How can a binder grip a patch built largely from small residues and exposed backbone? The site considered here, on an ACT domain-containing protein from Pseudonocardia, consists of loops rich in valine and glycine, bordered by strands and the end of a helix. A nanobody (VHH) has to cover these nonpolar pieces while accommodating the polar groups among them, which give up water when buried.

Target sequence: MTVTLTRPAVAPRPVARDLVAQRRVTAYVGGGLDGALRVVAMLRGRMYRVHDLSVDVRDGVVESPVSATVSLTAAEADLLVERLRRMPVVVSADHG

Starting nanobody: EVQLVESGGGVVQPGRSLRLSCAASGFTFSDYSMHWVRQAPGKGLEWIGWINTDGKKNYNPSLKSLVTISRDDSTNTLYLQMNSLRAEDTAIYYCARGRRSRFTSSKHYWGKGTLVTVSS

Co-folded model of the target and the binder:
């Protein structure tokens, strides 16, 4: 009594907390390019699996967003956000 | 109209201390992170540190032992305390407005700067 069904298109669903999924975090860094480099170096050095990385450094802008989409569980994403918040160059960081 | 006005600069002997002020007007000061940045003659901008709306703050590691940032939201004033000043601390010191709390972007405003000269 096993049935295989093809479902219609599925609406986006909330991601379970213990599932490894692509999760986005954003850090706002001081120090322009140097600040952004320090965040990127931390991501590389800790071997995070980064699927997408964006950095927006502009002249005269004191806080630059560095955003990454990373394969993490929810708990790992919470830890990454806290790790970012502890970096001196990071003014603020959060999910999304 | 947003304004940031630095004051407290001047000529000071090596080893002395100096407190800079940044008077803010034209916006809700308590909603924004604030930054201190300096530029020495012939050099690029050097980040000093920042202070958030909840009082959390951090500093350029090379300057951490020499500087303290504070803010007084009741007077809309940002402060930079500098100790044990050296000739290499000669620079124009700027305050700058960061992001508004819980917002993804904000318009960028800088003060015009105040000159600190450390000389015998």
């Amino acid at each position: 009594m096993t049935v295989t069904l093809t479902r219609p298109a599925v609406a986006p669903r909330p991601v379970a907390r213990d599932l490894v999924a692509q999760r986005r975090v954003t850090a706002y860094v001081g120090g322009g390019l140097d600040g952004a480099l320090r965040v990127v170096a931390m991501l590389r050095g800790r071997m995070y699996r980064v699927h997408d990385l964006s950095v927006d450094v502009r002249d005269g802008v004191v806080e630059s967003p560095v955003s990454a989409t990373v394969s993490l569980t929810a708990a790992e994403a919470d830890l990454l956000v806290e790790r970012l918040r502890r970096m001196p160059v990071v003014v603020s960081a959060d999910h999304g | 109209e947003v304004q940031l006005v630095e004051s407290g600069g001047g000529v000071v002997q090596p080893g002395r201390s100096l407190r800079l002020s940044c008077a803010a007007s034209g916006f809700t000061f308590s909603d924004y992170s604030m930054h201190w940045v300096r530029q020495a003659p012939g050099k690029g901008l050097e980040w000093i540190g920042w202070i958030n709306t909840d009082g959390k703050k951090n500093y350029n590691p090379s300057l951490k032992s020499l500087v303290t940032i504070s803010r007084d939201d009741s007077t809309n004033t940002l402060y930079l305390q500098m100790n044990s000043l050296r000739a290499e601390d000669t620079a124009i010191y700027y305050c700058a407005r960061g992001r508004r709390s819980r917002f993804t972007s904000s318009k960028h405003y800088w003060g015009k700067g105040t000159l600190v000269t450390v000389s015998s």

Residues are numbered sequentially along each chain, without an antibody numbering scheme. All structures here are models, and every effect on binding is an estimate drawn from them that no experiment has tested.

At the start, the binder's S33, H35 and R99 gather around target E63, while its H108 and W110 lie against the preceding loop residues, G60 to V62. The binder's CDR2 meets a second stretch of the target, from R85 to V91. Each variant is made from the best design so far and compared with it.

H35N, in CDR1, gives a poorer predicted binder. Histidine rests against target V62 and E63 and hydrogen-bonds to E63. Asparagine keeps that bond and the V62 contact but loses the packing against E63, and the binder's R99 loses its salt bridge to the same glutamate. The smaller side chain probably supports this cluster less well, despite new contacts elsewhere, so H35 stays.

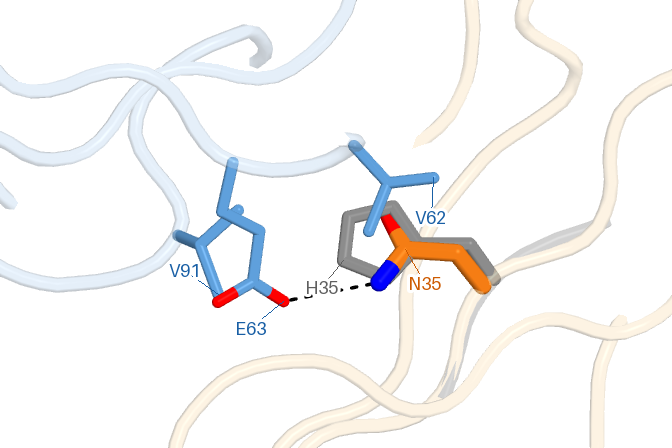
H35N beside target V62, E63 and V91, with the old side chain gray, the new one orange and target residues blue. The close-ups each come from a single predicted structure, whose polar contacts are dashed; a bond that most other predictions lack is treated as absent in the text.

With H108E, in CDR3, the design comes out ahead in the prediction. Histidine touches only target V61, whereas glutamate lies along V61 and V62 and hydrogen-bonds to the backbone of V62 and E63. A carboxylate is a good acceptor for backbone NH groups, which may explain how it fits so near an acidic target residue. Contacts also change in CDR2, where W50 loses a backbone bond to target P88 and K56 gains bonds to the backbone of target M87 and V90. H108E is carried forward.

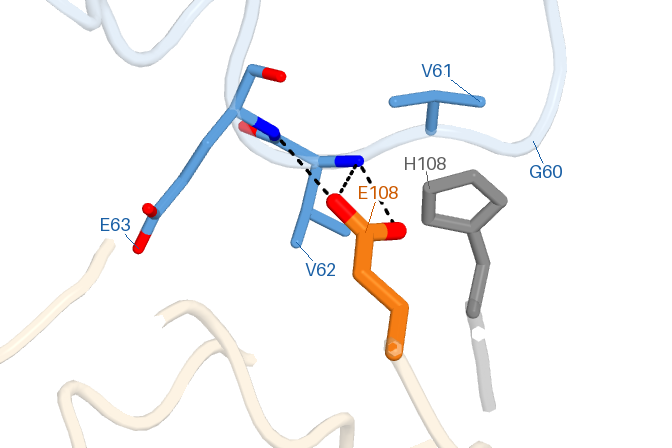
H108E with target residues G60 to E63.

S106R, also in CDR3, is expected to reduce affinity. Neither serine nor arginine holds a lasting contact with the target, so the contacts do not explain the loss. The edit is dropped.

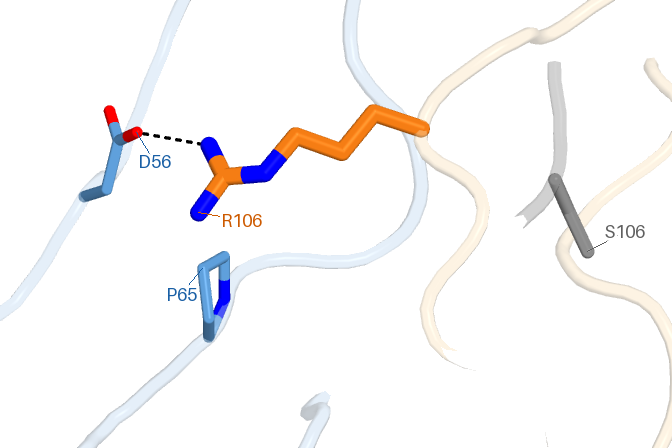
S106R with target D56 and P65, the old binder superimposed on the new pose.

The E108F variant comes out behind in the prediction. Phenylalanine covers target V61, V62 and E63, but its ring cannot reproduce glutamate's hydrogen bonds to the backbone. In this design the added packing seems not to make up for them, and E108 is kept.

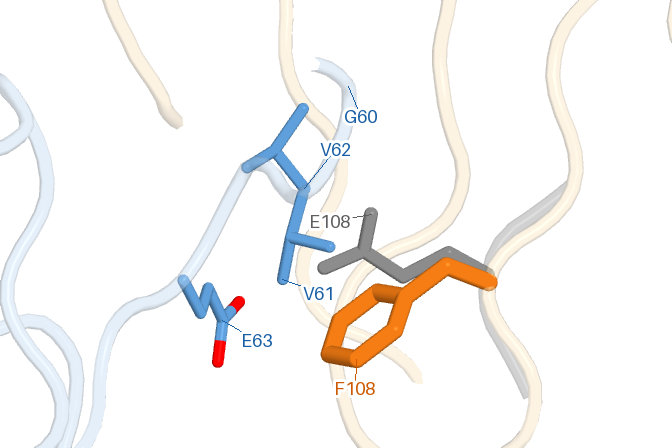
E108F with target G60, V61, V62 and E63.

Combining S33K in CDR1, N52P in CDR2 and G98N in CDR3 makes a far poorer predicted binder. Position 33 trades its hydrogen bond with target E63 for one to the backbone of V91. Proline, which has no hydrogen to donate, loses the bond N52 made to that backbone, while N98 bonds to E63, which glycine only grazed. The whole binder shifts, and its W50 loses contact with target V89 and V90. No single edit can be blamed, and none is retained.

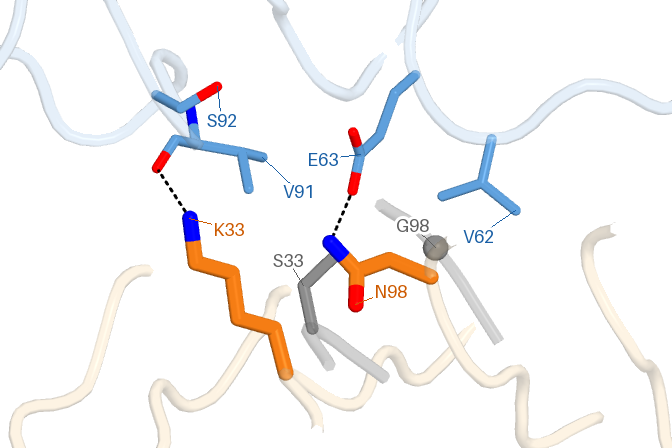
S33K and G98N with target V62, E63, V91 and S92.

H35M, in CDR1, is expected to reduce affinity sharply. The variant has no reliable modeled placement on the target, so methionine's contacts are unknown. Together with H35N, the result suggests that this position benefits from both a hydrogen bond to target E63 and the packing of a ring. Histidine offers both and remains.

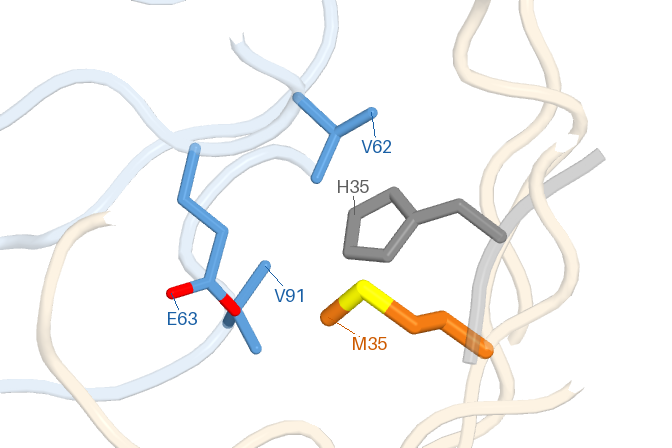
H35M with target V62, E63 and V91.

The CDR3 edits S101P, R102G and S105D together yield a better predicted binder. None of the original residues engages the target consistently. Now P101 rests against target S92, G102 brushes D94, and D105 still has no stable partner. The binder's R99 also gains a hydrogen bond to target Y28. Proline restricts a backbone and glycine allows unusual turns, so the loop may settle more readily against the strand, though the contributions cannot be separated. All three join H108E in the best design so far.

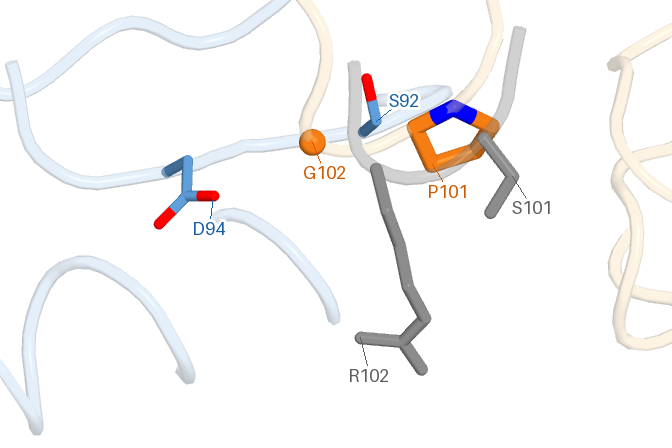
S101P and R102G with target S92 and D94.

In this altered CDR3, S106R leaves predicted affinity about the same. Where serine had no regular contact, arginine just reaches target Y28, and the binder's R99 switches its hydrogen bond from Y28 to S92. This looks like an even exchange, and S106 stays.

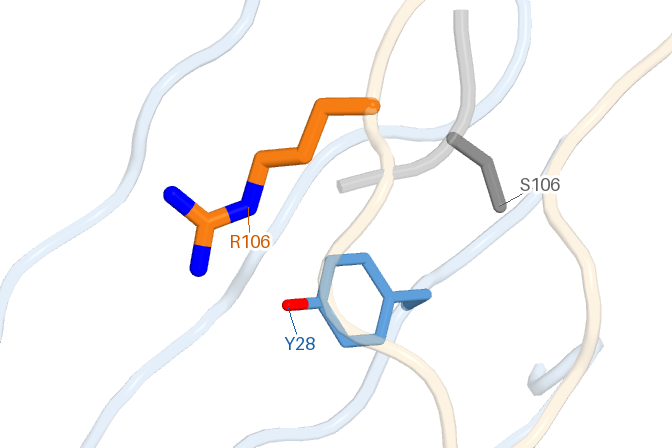
S106R with target Y28.

K56T, in CDR2, falls far behind in the prediction. Lysine lies against target P88 and hydrogen-bonds to the backbone of R85, M87 and V90, where a helix gives way to a loop. Carbonyl oxygens exposed at the end of a helix are natural partners for a positively charged amino group. Threonine keeps none of these contacts, probably because it is too short, and is discarded.

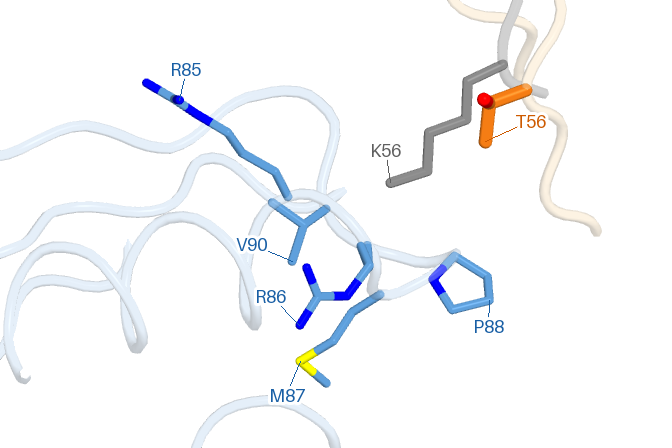
K56T with target R85, R86, M87, P88 and V90.

A variant carrying H35I in CDR1 with W50Q and N52I in CDR2 is a much poorer predicted binder. Its position on the target is too uncertain for new contacts to be described. The edits remove the histidine that bonds to target E63, the tryptophan that covers V89 to V91, and the asparagine that bonds to the V91 backbone. Disturbing both halves of the site at once is a plausible cause, and the original residues are kept.

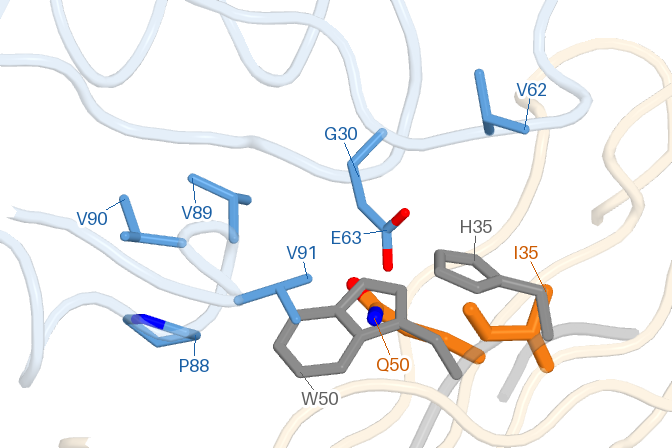
W50Q and H35I with target G30, V62, E63 and P88 to V91.

K56Q is expected to reduce affinity greatly. Glutamine still reaches the backbone of target R85 from CDR2, but lacks lysine's bonds to M87 and V90 and its contact with P88. A neutral hydrogen-bond donor is apparently not enough, which points to lysine's charge, its reach or both. K56 remains.

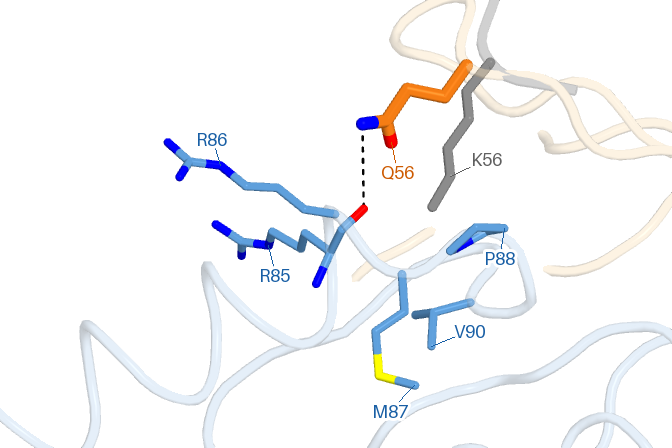
K56Q with target R85 to P88 and V90.

With N52Q and K56V in CDR2 and G102N in CDR3, the design comes out far behind in the prediction. Q52 loses the bond to the backbone of target V91 and only skims V90. V56 gives up all of lysine's contacts, and N102 makes glancing contact with target R85, S92 and A93. The other edits at position 56 make the loss of lysine a likely contributor, but this variant does not isolate it. The set is dropped.

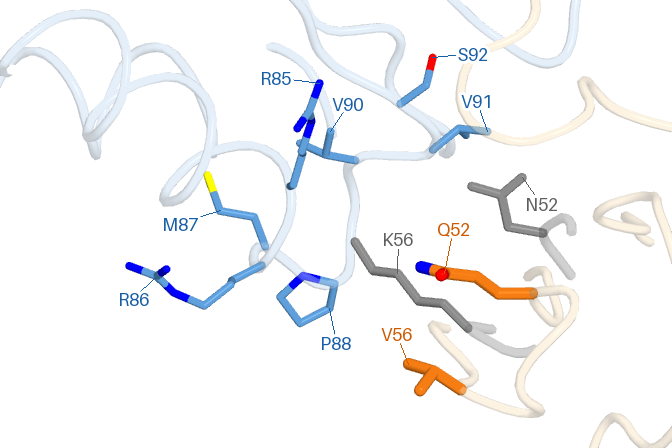
K56V and N52Q with target R85 to P88 and V90 to S92.

On its own, the CDR1 edit S33K produces a far poorer predicted binder. Serine hydrogen-bonds to target E63, and one might expect lysine to form a salt bridge there, yet no dependable bound arrangement emerges. In the earlier combination, K33 also left E63 for V91. The long side chain may simply fit badly in this space, so serine stays.

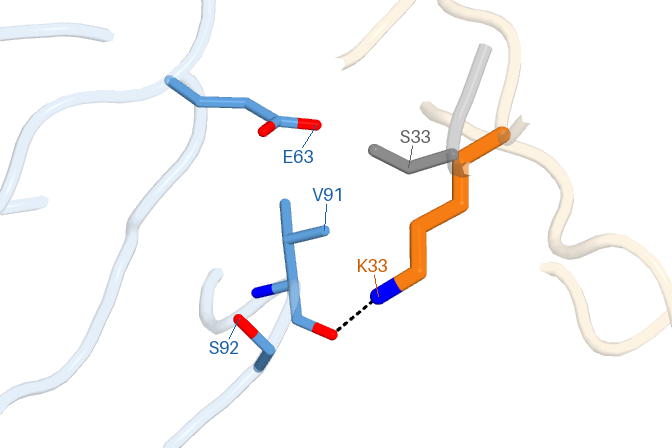
S33K with target E63, V91 and S92.

K56L, in CDR2, brings a large drop in predicted affinity. Leucine makes only faint contact with target R85 and cannot hydrogen-bond to the backbone that lysine engages. Hydrocarbon bulk seems a poor substitute for a charged tip among these carbonyls, and the edit is set aside.

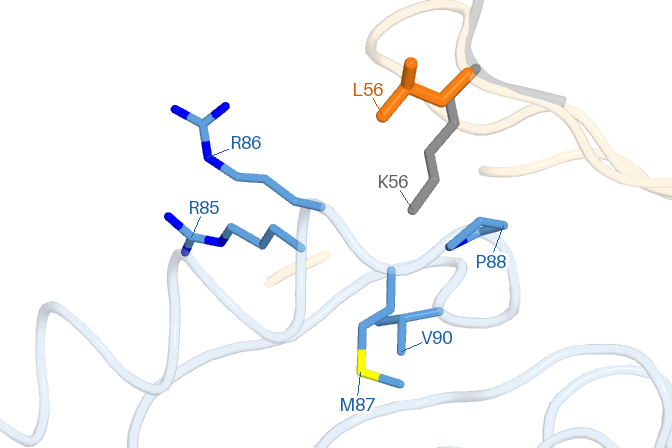
K56L with target R85, R86, M87, P88 and V90.

S33D, in CDR1, comes out roughly level in the prediction. Serine's hydrogen bond to target E63 gives way to a close approach of two negative charges, which is normally unfavorable. However, aspartate also nestles against E63 and V91, and the backbone of binder G102 gains a bond to target D94. These effects may cancel. Compared with S33K, this suggests that size matters more here than charge. S33 is retained.

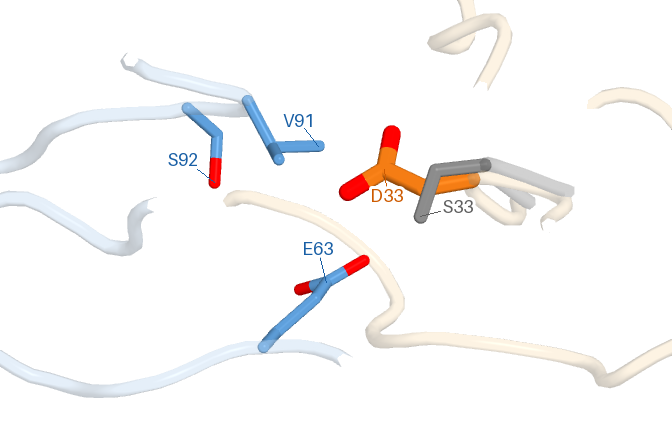
S33D with target E63, V91 and S92.

P101S, D105S and E108F, all in CDR3, are together expected to reduce affinity by a wide margin. Restoring serine at 101 removes the contact with target S92, while position 105 has no consistent partner either way. F108 spreads over target V61 to E63 but loses glutamate's backbone bonding. Farther off, the binder's K56 lets go of target M87 and P88. Several losses may be adding up, and the best design so far is unchanged.

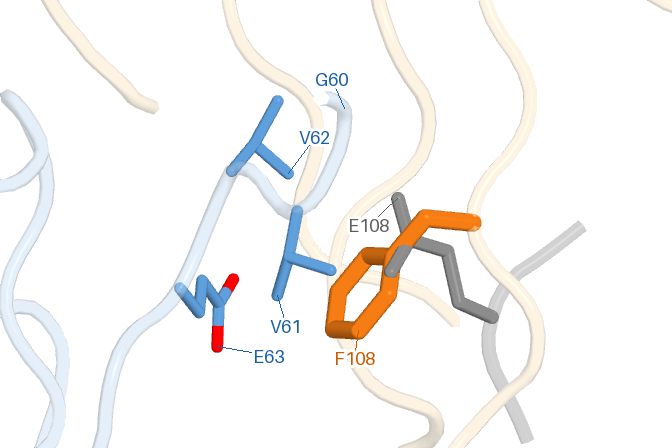
E108F in the combined variant, with target G60 to E63.

D54E, in CDR2, is expected to enhance affinity. The edit keeps the negative charge and lengthens the side chain by a methylene group. Neither residue is in sustained contact with the target, so the gain has no evident explanation at the interface. D54E is carried forward.

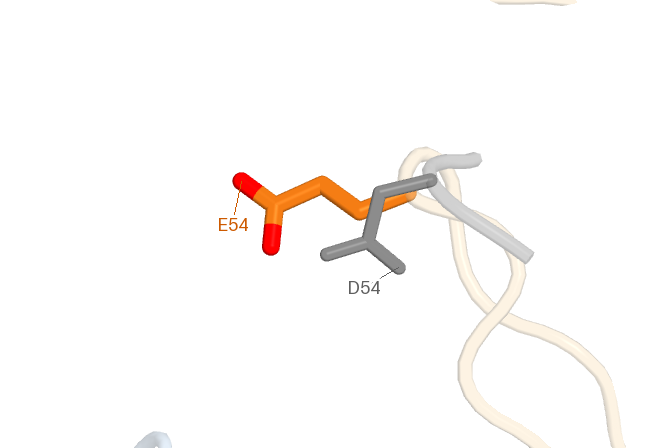
D54E, with no target residue near enough to be drawn.

In the design carrying E54, E108F makes little difference to predicted affinity. As before, phenylalanine exchanges the hydrogen bonds to the backbone of target V62 and E63 for packing across V61 to E63. That exchange was costly earlier, so glutamate's advantage seems to depend on the rest of the binder, in a way the contacts do not reveal. E108 stays.

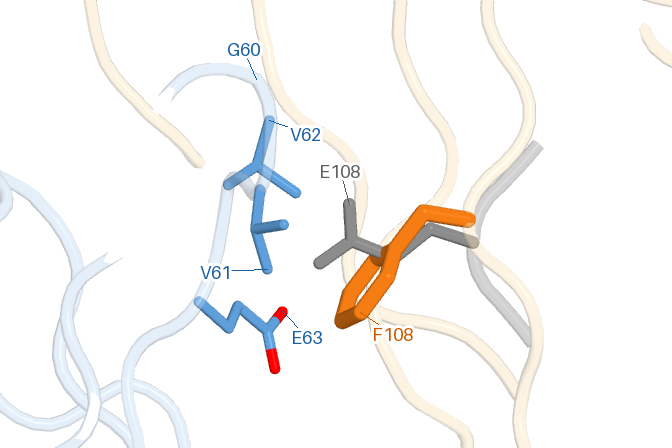
E108F with target G60, V61, V62 and E63.

The best design overall carries D54E, S101P, R102G, S105D and H108E. It is a far better predicted binder than the starting nanobody, and its interface is modeled with confidence.

Final sequence: EVQLVESGGGVVQPGRSLRLSCAASGFTFSDYSMHWVRQAPGKGLEWIGWINTEGKKNYNPSLKSLVTISRDDSTNTLYLQMNSLRAEDTAIYYCARGRRPGFTDSKEYWGKGTLVTVSS

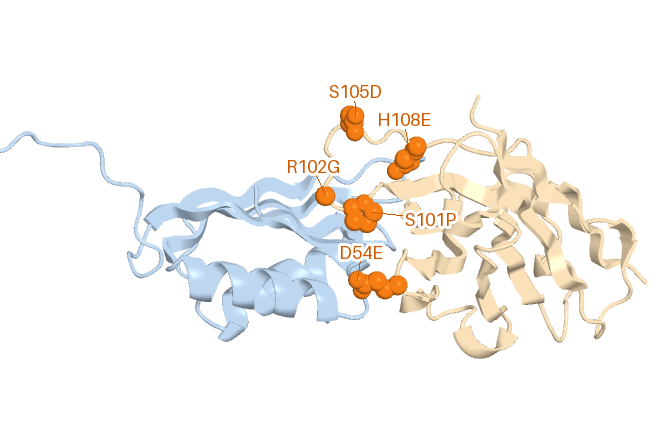
The whole final complex, with the target pale blue, the binder pale orange and side chains that differ from the start shown as orange spheres.

Against this target, the predictions favor a binder that pairs with exposed backbone while covering the neighboring valines. The clearest preference is for lysine at binder position 56, reaching the carbonyls of target R85, M87 and V90. Around target E63, they favor histidine at 35, which both packs and hydrogen-bonds, and a small polar residue at 33. Glutamate at 108 suits the backbone of target V62 and E63 and is preferred to histidine, while phenylalanine matches it in only one setting.

The binder's W47, W50 and W110 supply nonpolar cover, N52 bonds to the backbone of target V91, and R99 spans target Y28 and E63, although no variant tests any of these alone. P101, G102 and D105 are favored as a group, and E54 is favored without a visible contact. The predictions argue against shorter, uncharged residues at 56, against giving up the histidine at 35, and against placing lysine at 33 merely because a negative charge is nearby. Arginine at 106 offers no predicted gain.